The binder covers a surface that runs from a loop carrying an aspartate, across several strands, to a short helix on the target, a clan AA aspartic protease from an unclassified Bacteroidota organism. It is a 79-residue minibinder that touches the target through a loop and its second and third helices.

Target: MKLKSYKIPLEIIEMDGDGYHLLVKCKINKLKNCNLVIDTGASKTVFDKSAIFDFVEIIENDQELHSAGINADFMESYFCNIKNLTIVDFKINNFQSVLIDLTNINELYLKTINKKLTGLIGGDFLMEYNAVIDYKKKILKLSY

Starting binder: GKRRRRMSRALRRRLRRRYRERFRGDDRAFSFSLILFLFLLYLEMKMENGEITEEEVERKFDGFLDRLARINDLFARRR

Computed backbone of the complex, before any changes:
């Protein structure tokens, strides 16, 4: 069986102290112009709660940790469904993932590379869609 | 003349060791490599700016590890 291939532009940005970050543009439901960073060292894809909480269906949250203390770290976690995840011309319906609060990390990201991070693509996504990262052509090739 | 940008090597090594120990032996533990790195870099920025102390870095990192453990739990429930 032959898979259909999609070539997605990568934006490759040097981050002081960490080499090169690979960003793709996406649309999450009605939220346009989101940035996702590729993280081959991560097992799972996650999204920033502060960026998309109001745009997605919340399935489950970590109420127990939130209820345990006012001084709990501000990284709250929620399980969600993204009805339409569009990465350029690559479209995924009903992508389920976890929301975490990346506000502090985004403070850093904005200061260092002037980009707002909406999520991190991990190994679950990359394996599912047979990803090929082409640094020379600056593309992420996805097959489904 | 560069500005000092430090979290000491000893502190950085100690925090990374806490991460490894927190998830040691959990075959199902998810890796959070970029999130871990970015949070450490965020803490270093805050120390450099004088906004937090080394003791506060350690407390904030422990809270961060608790959050990562809860994320692991959320993903495990979806099995």
């Amino acid at each position: 069986m032959k898979l259909k291939s999609y070539k997605i532009p990568l934006e490759i940005i040097e981050m002081d102290g960490d080499g090169y970050h690979l960003l793709v543009k996406c649309k999450i439901n009605k939220l346009k112009n989101c940035n996702l960073v590729i993280d081959t060292g991560a097992s799972k894809t996650v999204f920033d709660k502060s960026a998309i909480f109001d745009f997605v269906e919340i399935i489950e949250n970590d109420q127990e940790l939130h209820s345990a203390g006012i001084n709990a770290d501000f990284m709250e976690s929620y399980f969600c469904n993204i009805k339409n995840l569009t990465i350029v011309d690559f479209k995924i319906n009903n992508f389920q993932s976890v929301l975490i609060d990346l506000t502090n990390i985004n403070e850093l990201y904005l200061k260092t590379i002037n980009k707002k991070l909406t999520g991190l693509i991990g190994g679950d996504f990359l394996m599912e869609y047979n990803a090929v990262i082409d640094y020379k052509k600056k593309i992420l090739k996805l097959s489904y | 003349g560069k500005r000092r940008r430090r979290m000491s090597r000893a502190l950085r090594r100690r925090l990374r060791r806490r991460y490894r120990e927190r998830f040691r032996g959990d075959d199902r533990a998810f890796s959070f490599s970029l999130i871990l790195f970015l949070f450490l870099l965020y803490l270093e920025m805050k120390m450099e700016n004088g906004e937090i102390t080394e003791e506060e870095v350690e407390r904030k990192f422990d809270g961060f590890l608790d959050r990562l453990a809860r994320i692991n739990d959320l993903f495990a429930r979806r099995r």

All structures and binding outcomes here are computed, not measured. Each trial makes substitutions in the template, meaning the best design so far, and is compared with it.

## Trial 1: L74S

Binder L74, in the third helix, rests on target S77. L74S vs. the template: equivalent in predicted binding. Serine only grazes S77, so the leucine's contact probably contributes little. The starting design remains the template.

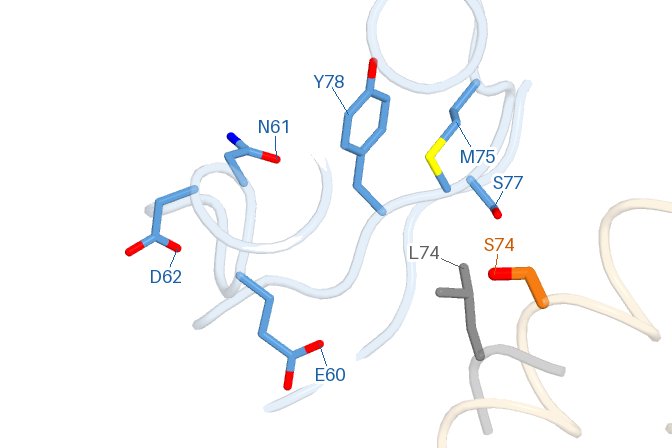
L74S near target M75, S77 and Y78, with the old side chain gray, the new one orange and target residues blue. Each close-up shows one of several predicted models, with close polar atoms joined by dashes; the description keeps to bonds found in a majority of the models.

## Trial 2: F75K

Next door, binder F75 lies against target K44, V46 and V98. The thing to know about F75K is that it weakens the predicted interaction. No reliable bound structure emerges, but a positive charge is probably a poor fit beside two valines and another lysine.

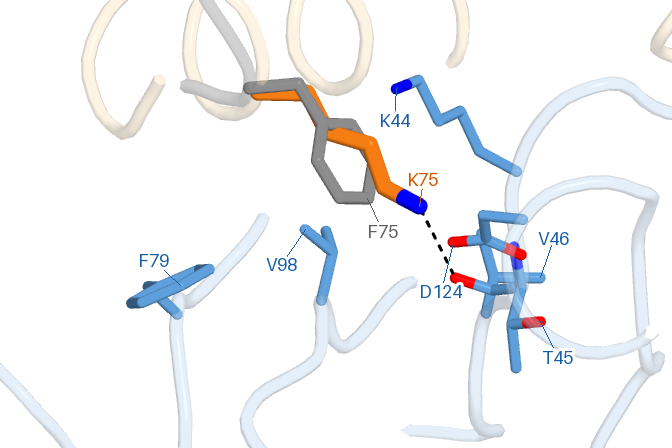
F75K with target K44, V46, F79 and V98.

## Trial 3: L34V, F39D, F75E

In the binder's second helix, L34 contacts target V37, D39 and L120, while F39 brushes target N104 and I105. F75 occupies the valine patch. With L34V, F39D and F75E together, predicted affinity decreases sharply. The complex cannot be modelled with confidence. Putting acids against nonpolar surface is a plausible cause, though no substitution is isolated.

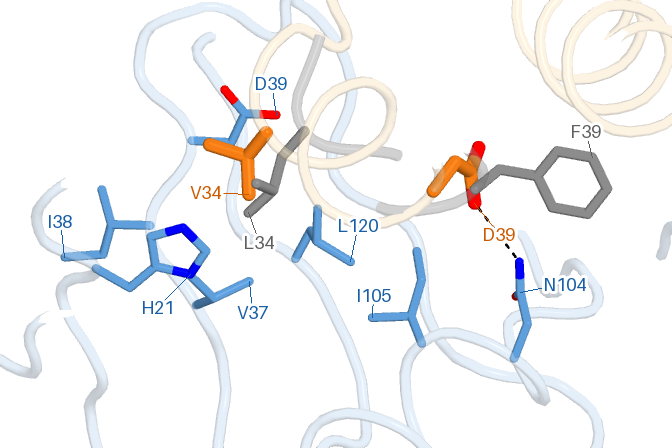
L34V and F39D with target V37, D39, N104, I105 and L120.

## Trial 4: L38F, L41S, L74F

Binder L38 nestles among target M15, I105 and Y109, L41 meets target L108, and L74 meets target S77. The calculations indicate that L38F, L41S and L74F together disfavor complex formation. The binder's placement becomes uncertain, so crowding by either new ring and lost packing at 41 all remain possible explanations.

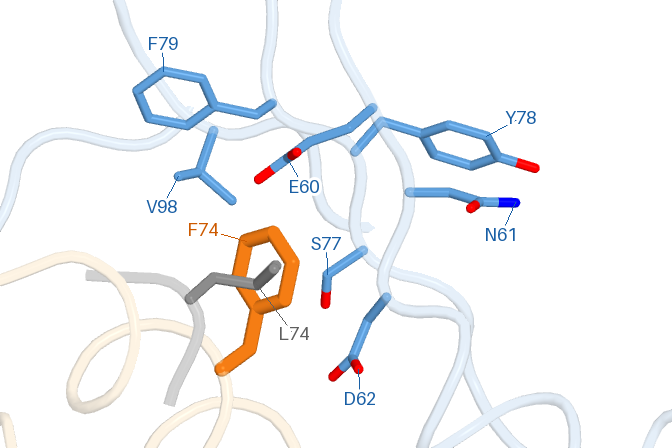
L74F with target S77, Y78, F79 and V98.

## Trial 5: L34Q, F64Y, R78L

Binder L34 sits on target V37, D39 and L120, F64 has no steady partner, and R78 touches target F79 and hydrogen-bonds to Q96. L34Q, F64Y and R78L are predicted to leave binding about unchanged, so the template stays. Q34 still reaches D39 and L120, L78 keeps F79, and Y64 makes only glancing contact. A new salt bridge from binder R70 to target E76 may offset some losses.

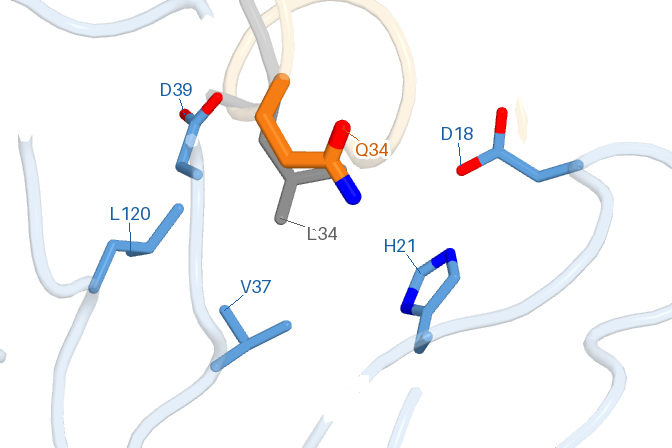
L34Q with target H21, V37, D39 and L120.

## Trial 6: S31L, F39Q, L41F

In the binder's loop, S31 hydrogen-bonds to target G41 and S43. F39 skims target N104 and I105, and L41 leans on target L108. For the S31L, F39Q, L41F variant, predicted binding strength shrinks. L31 retains only backbone pairing with S43, Q39 grazes N104, and F41 stays on L108. Binder M45 and K46 lose target E107, suggesting that added bulk shifts the helix.

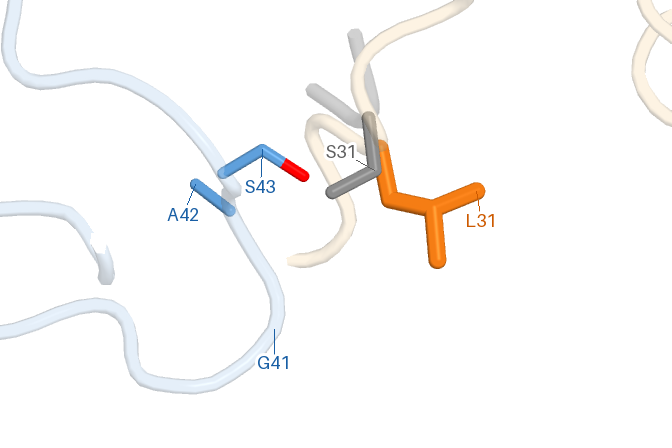
S31L with target G41, A42 and S43.

## Trial 7: L38I

Binder L38 fills the space between target M15, I105 and Y109. L38I vs. the template: much weaker in the prediction, with no dependable binding pose. The two residues are isomers, so the likely issue is shape, since isoleucine branches closer to the backbone.

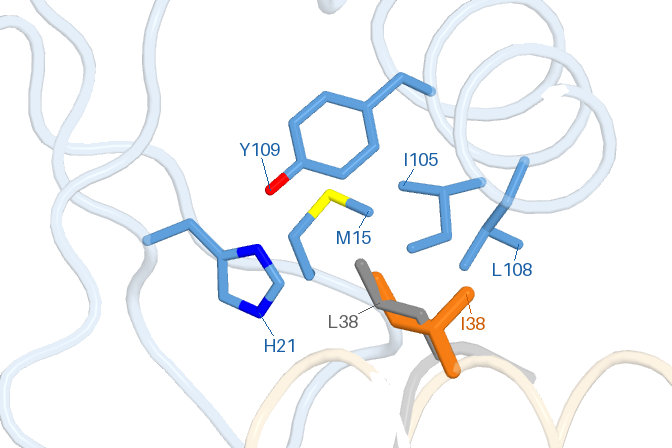
L38I with target M15, H21, I105 and Y109.

## Trial 8: F37E, Y42K, R78K

Binder F37 lies on target D18, Y42 on target N104, and R78 contacts target F79 and Q96. The combination of F37E, Y42K and R78K weakens the predicted interaction. There is no trustworthy structure to inspect. Repulsion between E37 and D18 is one candidate, but the other substitutions could contribute.

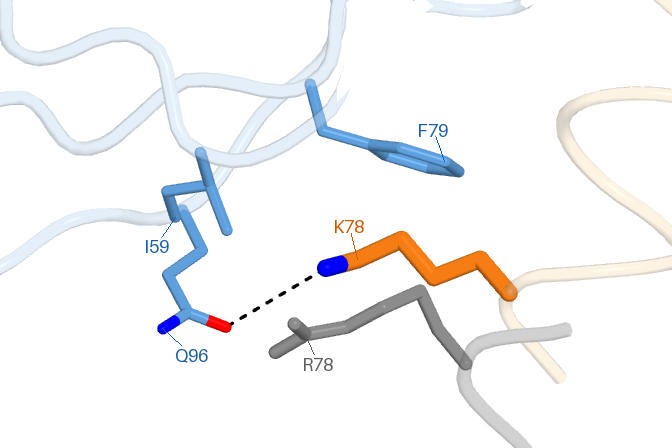
R78K with target I59, F79 and Q96.

## Trial 9: S31R, L34F, I35V

Binder S31 bonds to target G41 and S43, L34 covers target V37, D39 and L120, and I35 also touches L120. As a result of S31R, L34F and I35V, computed affinity falls steeply. The model finds no convincing arrangement, perhaps because this stretch lies too close to the target for two much larger side chains.

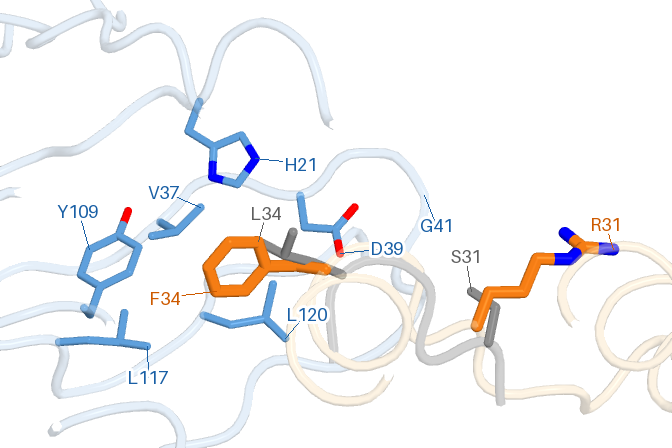
L34F and S31R with target V37, D39, G41 and L120.

## Trial 10: Y42V, F64I, R70F

Binder Y42 touches target N104, F64 has no regular contact, and R70 rests on target L65. In the calculations, Y42V, F64I and R70F work against complex formation. V42 reaches target N104, I105 and L108, I64 stays unengaged, and F70 moves to target F74 and S77. These gains may not repay the loss of target E107 by binder M45 and K46.

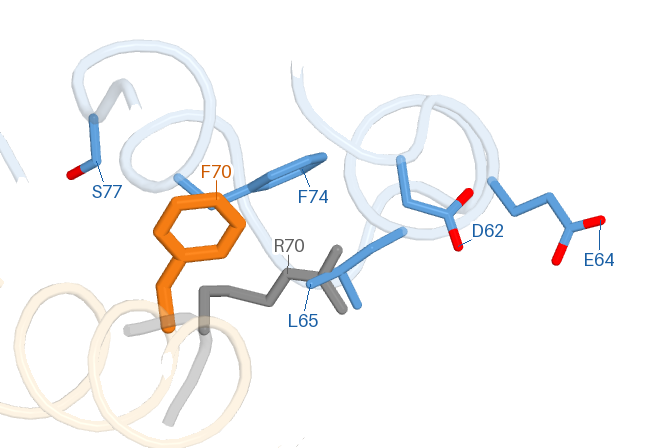
R70F with target L65, F74 and S77.

## Trial 11: L38Y

Back to binder L38, between target M15, I105 and Y109. L38Y is predicted to make a poorer binder, and its position on the target is unresolved. Tyrosine is probably too large and rigid for a pocket that seems to fit leucine closely.

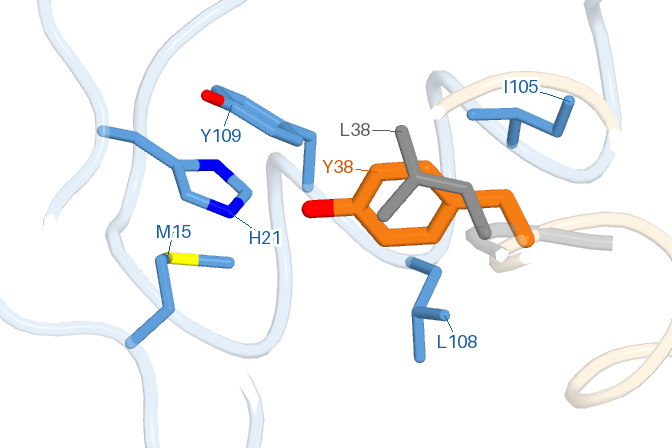
L38Y with target M15, H21, I105 and Y109.

## Trial 12: F37Q

Binder F37 presses its ring against target D18. For the F37Q variant, predicted binding strength grows substantially. Glutamine keeps that contact and adds a hydrogen bond to D18, while binder L38 gains target H21 and binder L74 gains target Y78. A neutral hydrogen-bond donor likely suits the carboxylate better than a nonpolar ring does. This becomes the template.

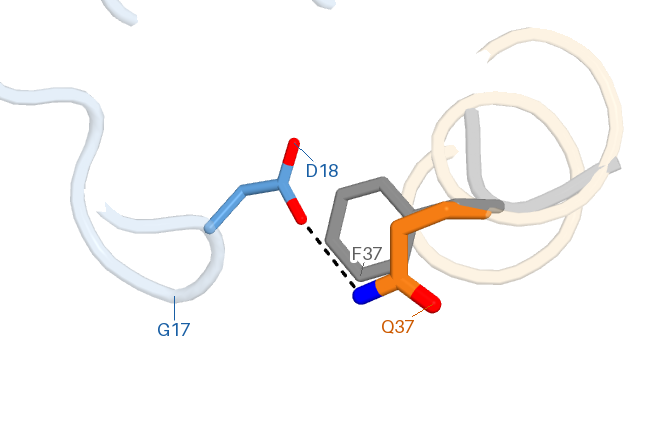
F37Q with target G17 and D18.

## Trial 13: S31A

Binder S31 uses both its hydroxyl and its backbone to engage target G41 and S43. S31A vs. the new template: equivalent by prediction, and not carried forward. Alanine gives up the hydroxyl's bonds but keeps the backbone bonds to S43, so small size may matter more than polarity here.

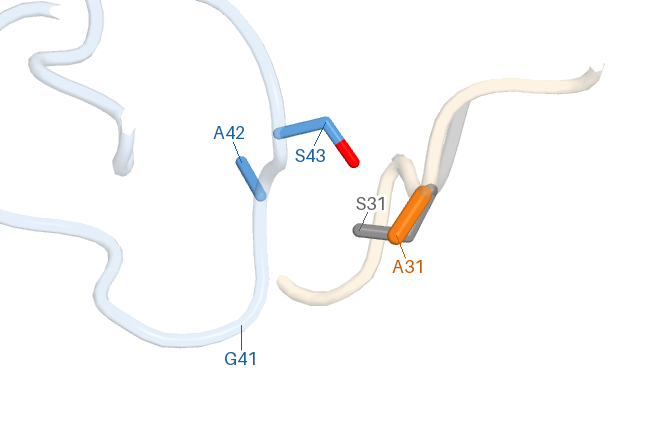
S31A with target G41, A42 and S43.

## Trial 14: F30Q, S33W, L38M

Binder F30 lies over target S43 and K44, S33 touches target G41, and L38 contacts target M15, H21, I105 and Y109. Together, F30Q, S33W and L38M weaken the modelled interaction. Q30 hydrogen-bonds to S43, W33 stays on G41, and M38 trades M15 for target L108. Binder Q37 also stops packing against D18, so the helix may be seated less well.

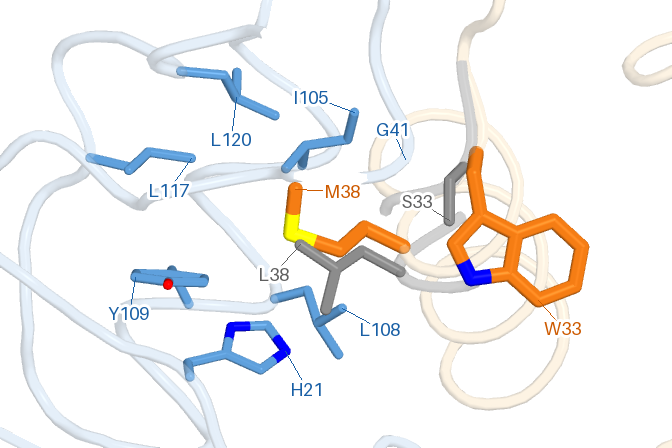
L38M and S33W with target H21, G41, I105, L108 and Y109.

## Trial 15: L38E, Y42W, F75Y

Binder L38 occupies its pocket, Y42 contacts target N104 and E107, and F75 covers target K44, V46, F79 and V98. With L38E, Y42W and F75Y, expected affinity decreases. W42 hydrogen-bonds to E107 and the N104 backbone, and Y75 exchanges V46 for a bond to the target T45 backbone. E38 loses target M15 and H21 and puts its charge near target D18, making it the likeliest cause, though it is not tested alone.

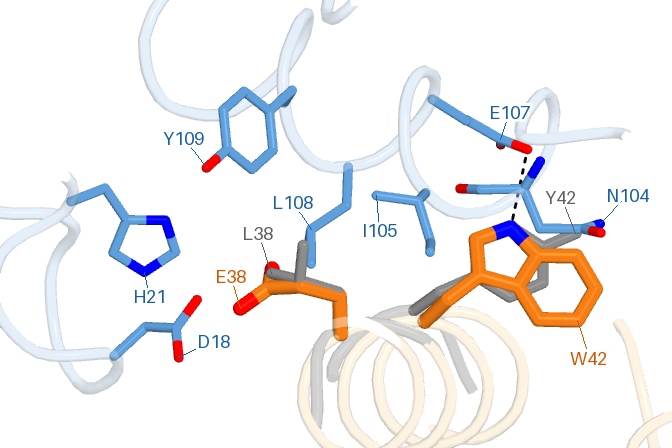
L38E and Y42W with target D18, N104, I105, E107 and Y109.

## Trial 16: I35Y, L41K, F75W

Binder I35 touches target I100 and L120, L41 spans target D18 and L108, and F75 sits on the valine patch. The calculations find I35Y, L41K and F75W neutral toward complex formation, so the template stands. Y35 contacts target I100, L102 and I105, K41 keeps both partners, and W75 holds target K44, F79 and V98. Each still offers nonpolar surface, which may explain the tolerance.

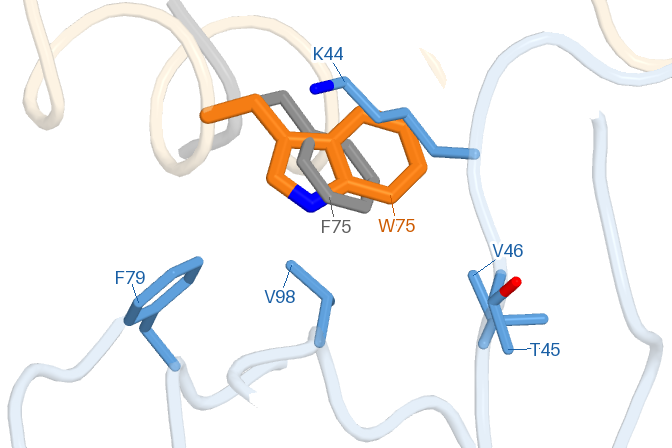
F75W with target K44, V46, F79 and V98.

## Trial 17: L41M, Y42W, R67S

Binder L41 meets target D18 and L108, Y42 meets target N104 and E107, and R67 only skims target D101 and N104. L41M, Y42W and R67S are predicted to make a better binder, and all three enter the template. M41 keeps the same partners, and S67 makes only faint contacts. W42 hydrogen-bonds to E107 and the N104 backbone and extends onto L108. That looks helpful, but Y42W also appears in the unfavorable trial 15, and the gain belongs to the set.

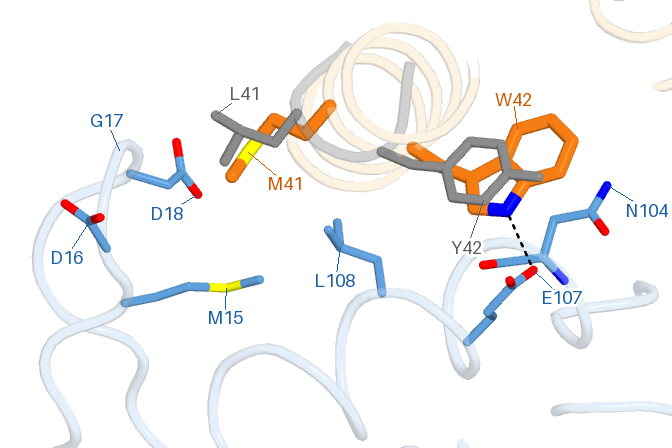
Y42W and L41M with target D18, N104, E107 and L108.

## Trial 18: Q37N

Binder Q37 both packs against and hydrogen-bonds to target D18. For the Q37N variant, predicted binding strength persists, and glutamine is retained. The shorter amide loses the packing but keeps the hydrogen bond, suggesting that the bond is the useful part.

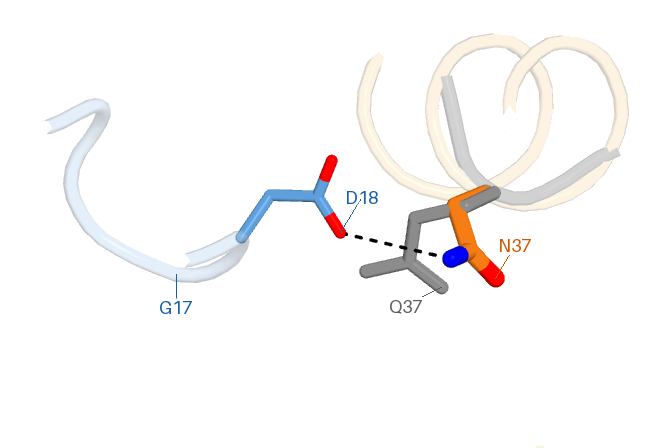
Q37N with target G17 and D18.

## Trial 19: R59H

Binder R59, in the third helix, has no consistent target contact. R59H vs. the template: equivalent in the prediction, so arginine stays. Histidine finds no partner either, which probably explains the result.

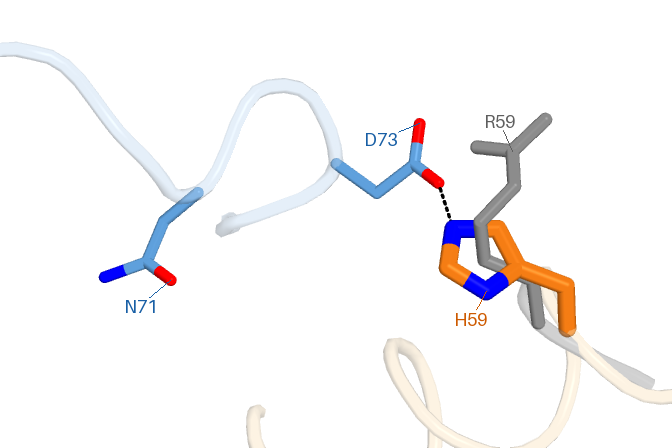
R59H with target N71 and D73.

## What this target wants

The best design comes from trial 17 and carries F37Q, L41M, Y42W and R67S. Its interface is confidently modelled, and it is predicted to bind far better than the start.

Final binder: GKRRRRMSRALRRRLRRRYRERFRGDDRAFSFSLILQLFLMWLEMKMENGEITEEEVERKFDGFLDSLARINDLFARRR

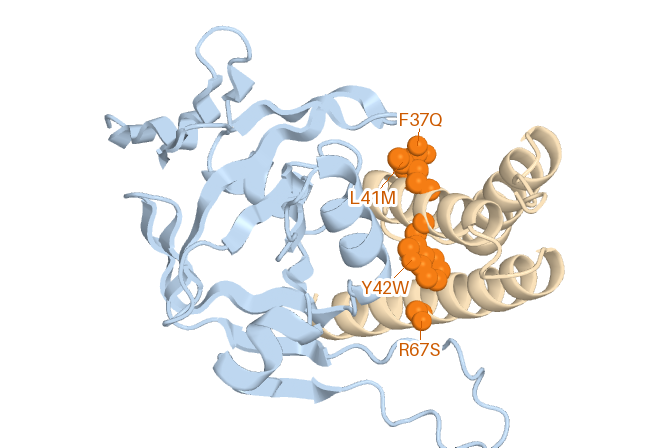
The final complex, with the target pale blue, the binder pale orange and the side chains that differ from the start as orange spheres.

The predictions favor a neutral amide at binder position 37 to hydrogen-bond with target D18, and leucine at 38 among target M15, I105 and Y109. At 75 they favor an aromatic ring over target K44 and V98. Position 31 does well with a small residue that preserves backbone pairing with target S43, and leucine at 34 covers target V37, D39 and L120, with glutamine tolerated in one combination.

Along the target's helix, the favored design places M41 and W42 against L108, with W42 and K46 engaging target E107. Binder positions 59 and 74 appear more forgiving.

The predictions argue most clearly against reshaping L38 or putting lysine at 75. With less certainty, since these changes come in combinations, they also disfavor acids near target D18 or the valine patch, and bulky side chains at binder positions 31, 33 and 34.